Side-chain swaps in a minibinder against Commensalibacter RimI

The target is a RimI-type acetyltransferase from Commensalibacter, from the family named for acetylating ribosomal protein S18.

Target sequence: MTITIRRSTPSDSQAIINLWHDTVKATHHFLSNEDFHLIHQELSSFIPNIPVILAINSQKEIIGFMILNENHIEALFINHTLRKQGIGKALIAHALSQHAHLTTTVNEQNTQAVDFYKHLGFQQTHRTDHDQQNRPYPLLYLTYTDKKQI

Its site has a helical side, running from Asp35 to Asn49, and strands that present Ile67, Asn69, Glu74 and Phe77. Loops carrying Phe30, Arg135 and Tyr137 complete the surface. The starting binder has 73 residues, forming three helices and a short C-terminal tail.

Starting sequence: NQEDIFREIREAFREKNKPFIKVIKEIREVNEEMEEIEDEDSEEYKELKKAKKILIKELIELMRFFFEQTQYN

Backbone model:
């Protein structure tokens, strides 16, 4: 699969939100329509105002996206039907072209994300029993430490 | 459990609504000021660009709890 990486513009916002919606709907069956509406509303205000890094196929479709805060990965989403096809590796490789190492934090109960990052070569460096706002949700702190590891 | 996490997400969005709207408004205002400056190498433009970067970081961090629970999922 040929994957192109580029920065978003505001005109990309609806496609990003649609990718999020389709992916989360397919993986979070317990969410009500009201929950999806609330989250969609928040993302619609958020996405146009921040730079998003996009993974794009040869048909110019957005197939994944990533939000970076310096070297920290805040979010990474991949079309749920296209997982394990190198899209995550392409997004991470782009981030590594700009930063010597990467970090992310994930709730340990988000096991799919934890498994994904560990599969890519991220290593857990730290765990807390509470999140950064002192909520009782354990966080794993993950780091990618070697430019030759992907 | 997942139901508890999404209750916290709903509460976080409601608690963050006022700061969230304020930061978005500030970003919009900085964008409008930057559009009026033709010389993107000027110190005025560079200062606005730095201010915008800080505001974007603040906005991203307001969403951090949501993404820690939901990313890749």
């Amino acid at each position: 699969m040929t994957i192109t990486i580029r920065r978003s513009t505001p005109s990309d916002s609806q496609a990003i939100i649609n990718l999020w919606h389709d992916t989360v709907k397919a993986t979070h069956h317990f969410l009500s329509n009201e929950d999806f509406h609330l989250i969609h509303q928040e993302l619609s205000s958020f996405i146009p105002n921040i730079p998003v890094i996009l993974a794009i196929n040869s048909q110019k479709e957005i197939i994944g996206f990533m939000i970076l805060n310096e070297n920290h990965i805040e979010a990474l989403f991949i079309n749920h039907t296209l997982r394990k096809q190198g899209i995550g590796k392409a997004l991470i490789a782009h981030a590594l072209s700009q930063h010597a190492h990467l970090t992310t934090t994930v709730n340990e109960q988000n096991t799919q994300a934890v498994d994904f990052y560990k599969h890519l070569g991220f290593q857990q460096t730290h765990r807390t029993d509470h999140d950064q706002q002192n909520r009782p949700y354990p966080l794993l702190y993950l780091t990618y430490t070697d430019k030759k590891q992907i | 459990n997942q139901e508890d996490i999404f209750r916290e997400i709903r509460e976080a969005f409601r608690e963050k609504n006022k700061p969230f709207i304020k930061v978005i408004k500030e970003i919009r205002e900085v964008n409008e000021e930057m559009e009026e400056i033709e010389d993107e190498d000027s110190e005025e433009y560079k200062e606005l660009k730095k201010a915008k970067k800080i505001l974007i970081k603040e906005l991203i961090e307001l969403m951090r709890f949501f993404f820690e629970q939901t990313q890749y999922n």

Every structure and binding effect here is a model prediction, and none is an experimental measurement. Each mutant is made from, and compared with, the best design so far, which I call the incumbent.

Mutant 1. With tyrosine in place of the binder's Phe20, the interaction with the target is predicted to benefit. The phenylalanine lies against target Ser45 and Phe46, whereas the tyrosine rests on target Glu42 and hydrogen-bonds to it. Binder Lys18 also gains a salt bridge to Glu42, so better pairing of that carboxylate is a plausible reason. This mutant becomes the incumbent.

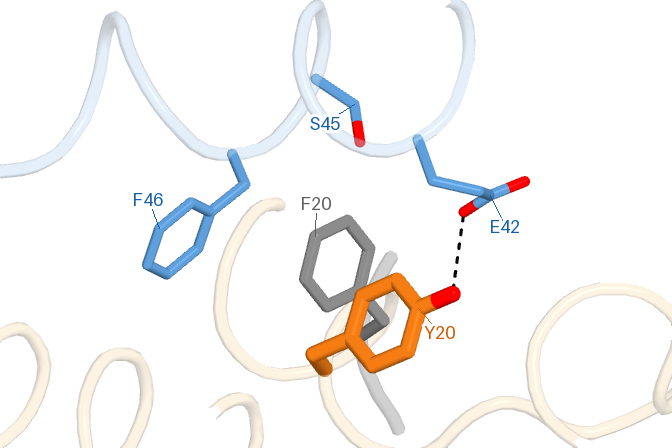
Tyrosine in place of binder Phe20 near target Glu42, Ser45 and Phe46, with the old side chain gray, the new one orange and target residues blue. In every panel, a dashed line is a polar contact in that particular model; the text follows the consensus of the predictions, so the two can differ.

Mutant 2. In the computational screen, threonine in place of binder Arg64 weakens binding sharply. The arginine, on the third helix, forms a salt bridge with target Glu74. Threonine has neither the charge nor the reach, and only grazes target Gln133 and Arg135. The whole binder shifts, suggesting that the bridge helps hold it in register.

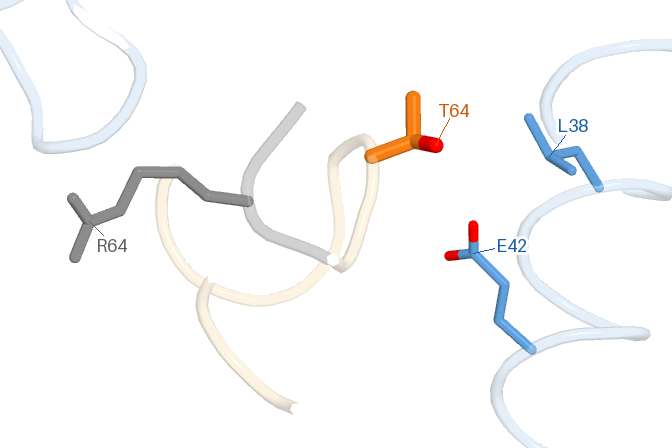
Threonine in place of binder Arg64, with the earlier binder superposed on the mutant's pose and target Leu38 and Glu42 drawn.

Mutant 3. When glutamine in place of Ile21, alanine in place of Leu59 and leucine in place of Thr70 enter the incumbent, predicted binding is greatly weakened. Binder Leu59 sits against target Phe46 and Ile50, while alanine scarcely reaches Phe46. Positions 21 and 70 only brush the target, before and after. The lost hydrophobic packing is my suspect, although the swaps cannot be separated here.

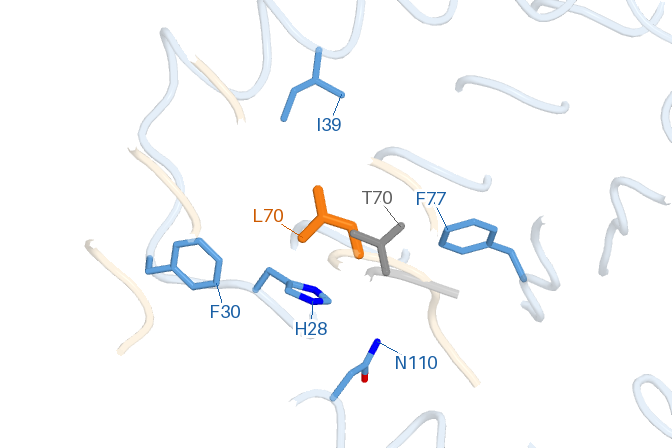
Leucine in place of binder Thr70, with target His28, Phe30, Ile39, Phe77 and Asn110.

Mutant 4. With alanine in place of binder Tyr72, the modelled interaction is essentially unaffected. This tail tyrosine lies against target Ile78, Gln112, Ala113 and Phe116, and pairs its backbone with target Leu76. Alanine settles against target Thr23 and Phe77 and pairs with Ile78 instead. The tail apparently compensates by rearranging, and the incumbent stays.

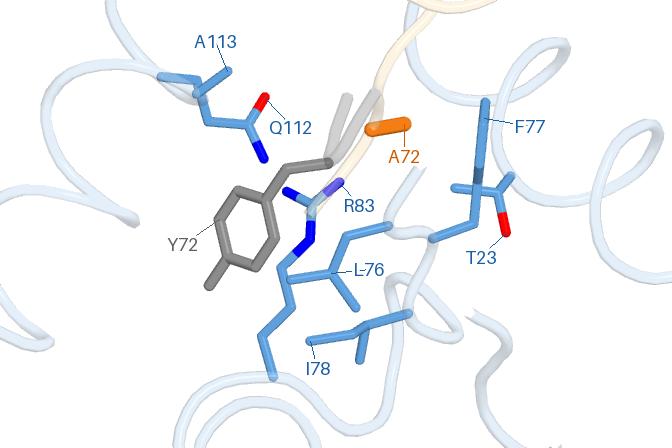
Alanine in place of binder Tyr72, with target Thr23, Leu76, Phe77, Ile78 and their neighbours.

Mutant 5. Leucine in place of Tyr20, alanine in place of Leu59 and valine in place of Thr70 are together predicted to weaken binding severely. No reliable bound arrangement emerges, so there are no new contacts to read. Leucine cannot make the tyrosine's hydrogen bond to target Glu42, and alanine again shortens the side chain facing target Phe46 and Ile50. Either could contribute, as could the valine.

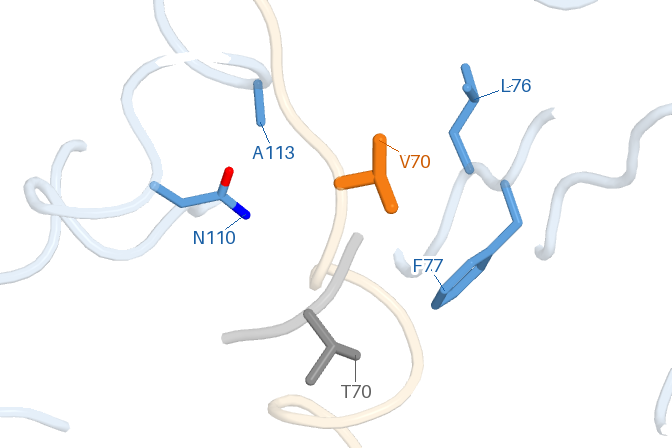
Valine in place of binder Thr70, superposed on the earlier design's pose beside target Leu76, Phe77, Asn110 and Ala113.

Mutant 6. When valine in place of Ile24 is introduced into the incumbent, computed binding is weakened. The isoleucine, on the second helix, rests on target Ser45. Valine is a carbon shorter and only skims target Ser45 and Asn49, so this position probably needs the extra reach.

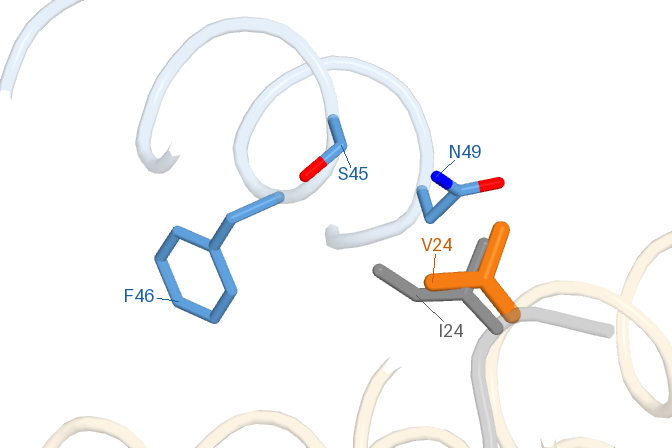
Valine in place of binder Ile24, with target Ser45, Phe46 and Asn49.

Mutant 7. With glutamate in place of binder Phe67, the predicted interaction suffers badly. The ring occupies a hydrophobic patch formed by target Phe46, Ile67, Ala75 and Phe77. The mutant docks differently, its glutamate forming a salt bridge with target Arg83. I infer that a carboxylate is too costly to bury in the original patch.

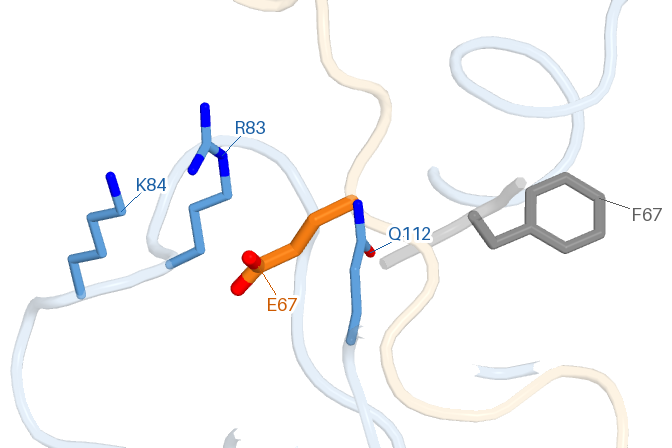
Glutamate in place of binder Phe67, with the earlier binder superposed on the mutant's pose and target Arg83, Lys84 and Gln112 drawn.

Mutant 8. In the screen, lysine in place of both Phe13 and Tyr20, with glutamate in place of Arg64, is predicted to weaken binding greatly. The model finds no convincing way to dock this mutant. The swaps remove the ring lying on target Leu38, Ile39 and Glu42, take away the hydroxyl bonded to Glu42, and put an acid where target Glu74 had a basic partner. None can be singled out.

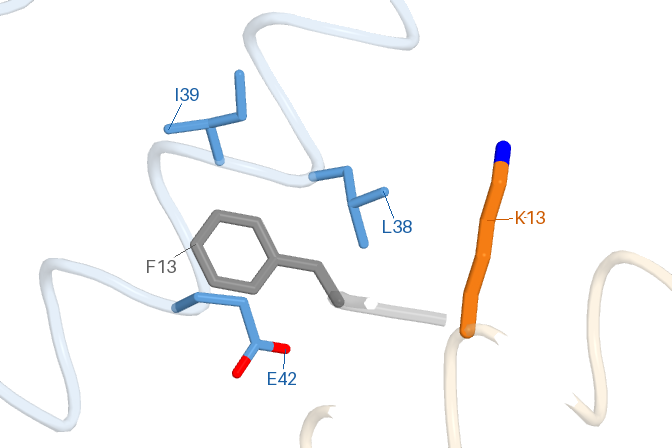
Lysine in place of binder Phe13, superposed on the earlier design's pose beside target Leu38, Ile39 and Glu42.

Mutant 9. When the incumbent takes tyrosine in place of Glu3, predicted binding is weakened. The glutamate, at the start of the first helix, leans on target Phe30. One might expect an aromatic ring to stack there, but the tyrosine finds no lasting contact with the target, which may account for the loss.

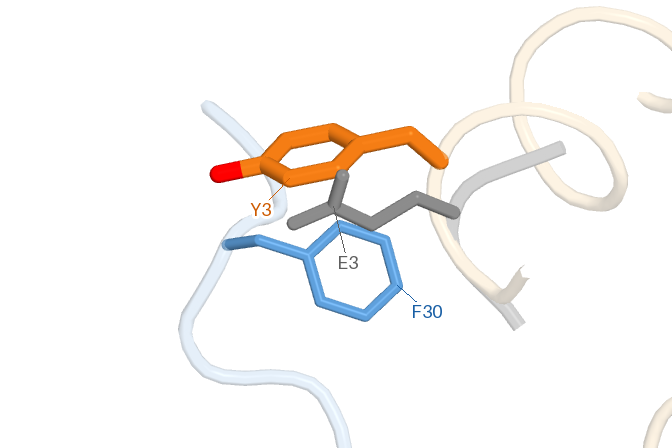
Tyrosine in place of binder Glu3, with target Phe30.

Mutant 10. With arginine in place of binder Lys57, the modelled interaction suffers greatly. The lysine hydrogen-bonds to target Asn69 and forms a salt bridge with target Glu70. Arginine keeps the charge but makes neither interaction, and binder Glu61 loses its own bond to Asn69. The broader guanidinium group seems not to fit this polar cluster.

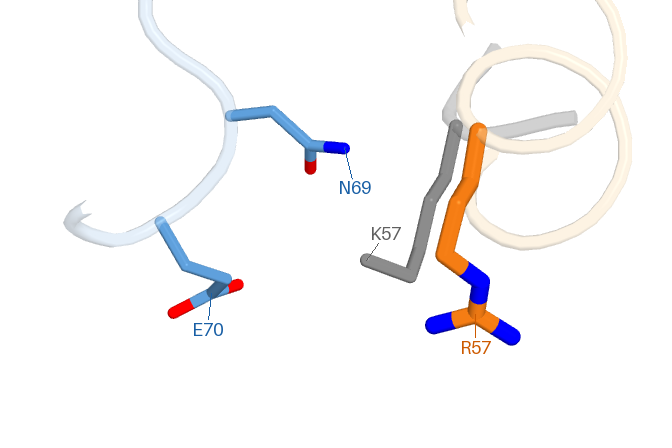
Arginine in place of binder Lys57, with target Asn69 and Glu70.

Mutant 11. Tyrosine in place of Phe6, glutamine in place of Ile21 and leucine in place of Thr70 are together predicted to strengthen binding. Binder Tyr6 keeps the old ring's contacts with target His28, Phe30, Leu31 and Ile39. The other two positions, previously marginal, now engage: Gln21 hydrogen-bonds to target Glu42 and Ser45, while Leu70 nestles against target Phe65, Ala75 and Phe77 and pairs its backbone with target Leu76. The credit cannot be divided, but the same two swaps appear in mutant 3, which adds to the suspicion of Ala59 there. All three are carried forward.

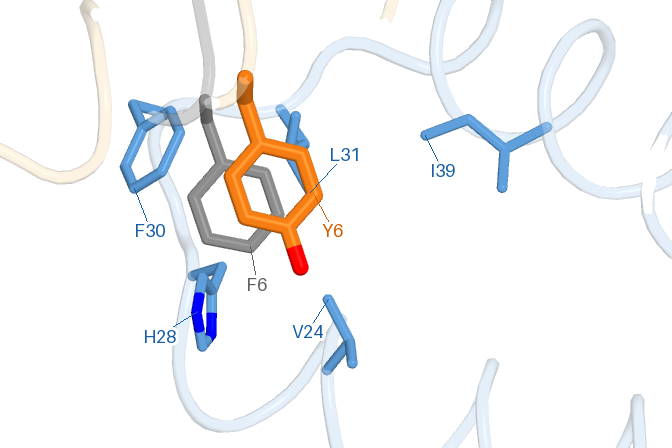
Tyrosine in place of binder Phe6, with target Val24, His28, Phe30, Leu31 and Ile39.

Mutant 12. When glutamine in place of Asn73 is introduced into the incumbent, predicted binding is essentially unchanged. Both versions of this last residue bond to target Arg83 through the backbone, which may explain the indifference. Glutamine adds a contact with target Phe77 to no clear advantage, and asparagine stays.

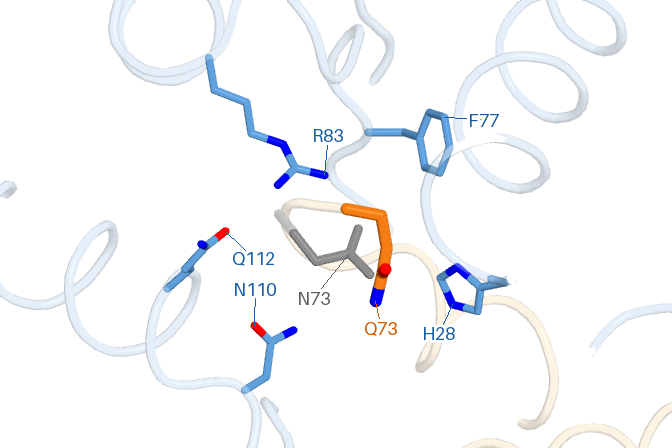
Glutamine in place of binder Asn73, with target His28, Phe77, Arg83, Asn110 and Gln112.

Mutant 13. With arginine in place of binder Ala51, the computed interaction suffers. Neither residue at this third-helix position touches the target consistently. Contacts elsewhere are both gained and lost, and they do not explain the result.

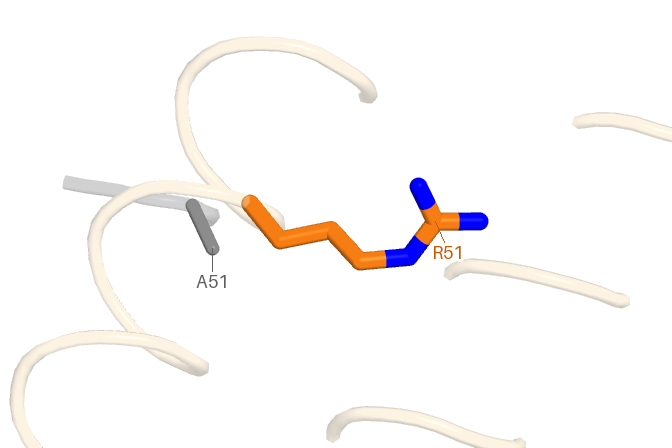
Arginine in place of binder Ala51, with no target residue near enough to draw.

Mutant 14. In the screen, alanine in place of binder Ile56 is predicted to weaken binding sharply. Both residues touch target Ile50, but alanine offers much less hydrophobic surface. Far away, binder Tyr6 loses its contact with target Ile39, and binder Arg10 with target Leu38. Perhaps the isoleucine's bulk helps seat the whole bundle.

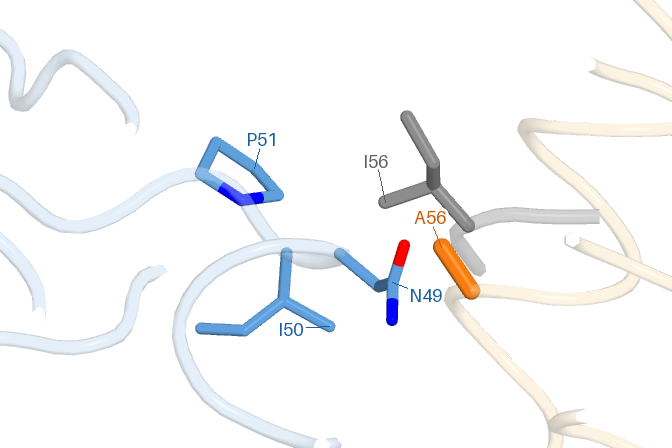
Alanine in place of binder Ile56, with target Asn49, Ile50 and Pro51.

Mutant 15. When the incumbent receives leucine in place of Ile5, alanine in place of Tyr72 and glutamine in place of Asn73, modelled binding is greatly weakened. Binder Leu5 keeps the contact with target Tyr137 but loses target Arg135. In the tail, Ala72 moves to target Thr23, Thr27 and Phe77, while Gln73 takes over the tyrosine's place against target Ile78, Ala113 and Phe116. Each tail swap is neutral alone, though the alanine was tested on an earlier incumbent, so the cause could be Leu5 or the combination.

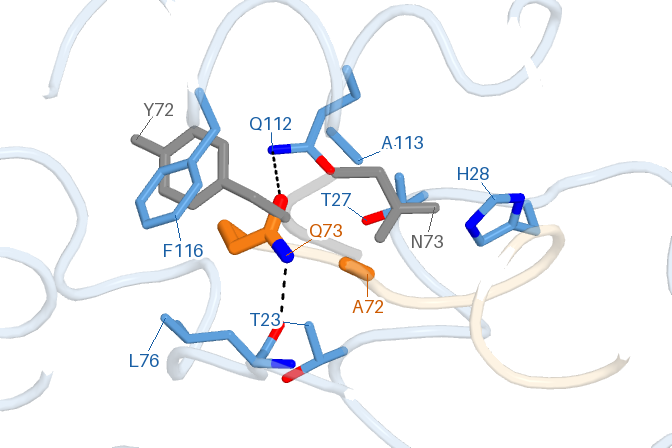
Alanine in place of binder Tyr72 and glutamine in place of Asn73, with target Thr23, Thr27, Leu76, Ala113, Phe116 and their neighbours.

Mutant 16. With leucine in place of binder Phe67, the predicted interaction benefits. In the incumbent the ring touches target Phe46, Ile67 and Glu74, and leucine keeps only Phe46. The contacts therefore do not explain the gain, although a smaller side chain that stays hydrophobic may fit with less strain. This mutant becomes the incumbent.

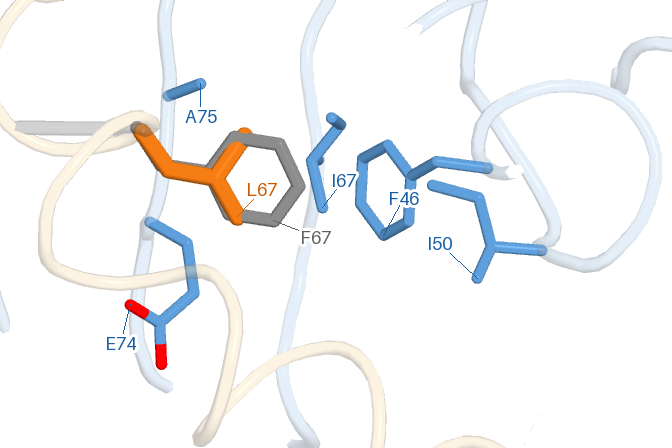
Leucine in place of binder Phe67, with target Phe46, Ile50, Ile67, Glu74 and Ala75.

Mutant 17. Aspartate in place of Glu3, isoleucine in place of Glu8 and tyrosine in place of Leu67 are together predicted to weaken binding greatly. Binder Asp3 still meets target Phe30. Ile8 lies against target Arg135 and Tyr137 but gives up the salt bridge to Arg135, and binder Ile5 loses contact with both. The tyrosine reaches beyond target Phe46 to Ile67, Glu74 and Ala75. The lost bridge and crowding at position 67 are both plausible causes, and neither is isolated.

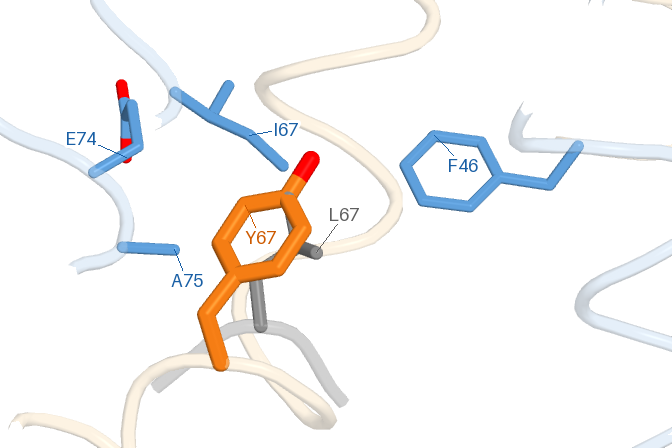
Tyrosine in place of binder Leu67, with target Phe46, Ile67, Glu74 and Ala75.

The best design overall is mutant 16, which differs from the start by carrying Tyr6, Tyr20, Gln21, Leu67 and Leu70. It is predicted to bind far better than the starting design, and its interface is modelled with confidence.

Final sequence: NQEDIYREIREAFREKNKPYQKVIKEIREVNEEMEEIEDEDSEEYKELKKAKKILIKELIELMRFFLEQLQYN

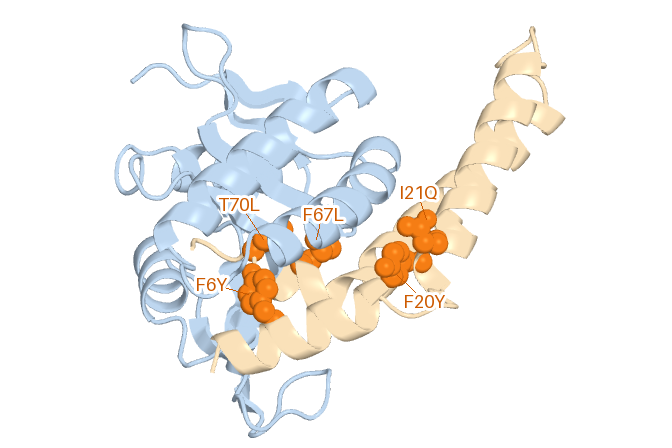
The final complex, with the target pale blue, the binder pale orange and the side chains that differ from the start as orange spheres.

For this target, the predictions favor hydrophobic cover of the patch around its Phe46 and Ile50. On the binder, that means isoleucine at 24 and 56, leucine at 67 and probably leucine at 59. Shortening 24 or 56 is disfavored, as is an acid at 67, where leucine also does better than the larger phenylalanine.

Around that patch, the predictions favor closely matched polar partners: binder Tyr20 for target Glu42, binder Lys57 for target Asn69, and binder Arg64 for target Glu74. Even arginine is a poor substitute for that lysine. Binder Tyr6, Gln21 and Leu70 are supported as a set, placing a ring by target Phe30, an amide by target Glu42 and Ser45, and an aliphatic side chain on target Phe77.

On the first helix, glutamate is preferred to tyrosine at 3, and Ile5, Glu8 and Phe13 seem worth keeping, though they were changed only alongside other swaps. Binder positions 72 and 73, which bond through the backbone, each tolerate the single swap tried. The models advise against assuming that tolerated swaps can be combined, that more contacts mean a better design, or that a position off the interface, such as 51, is free to change.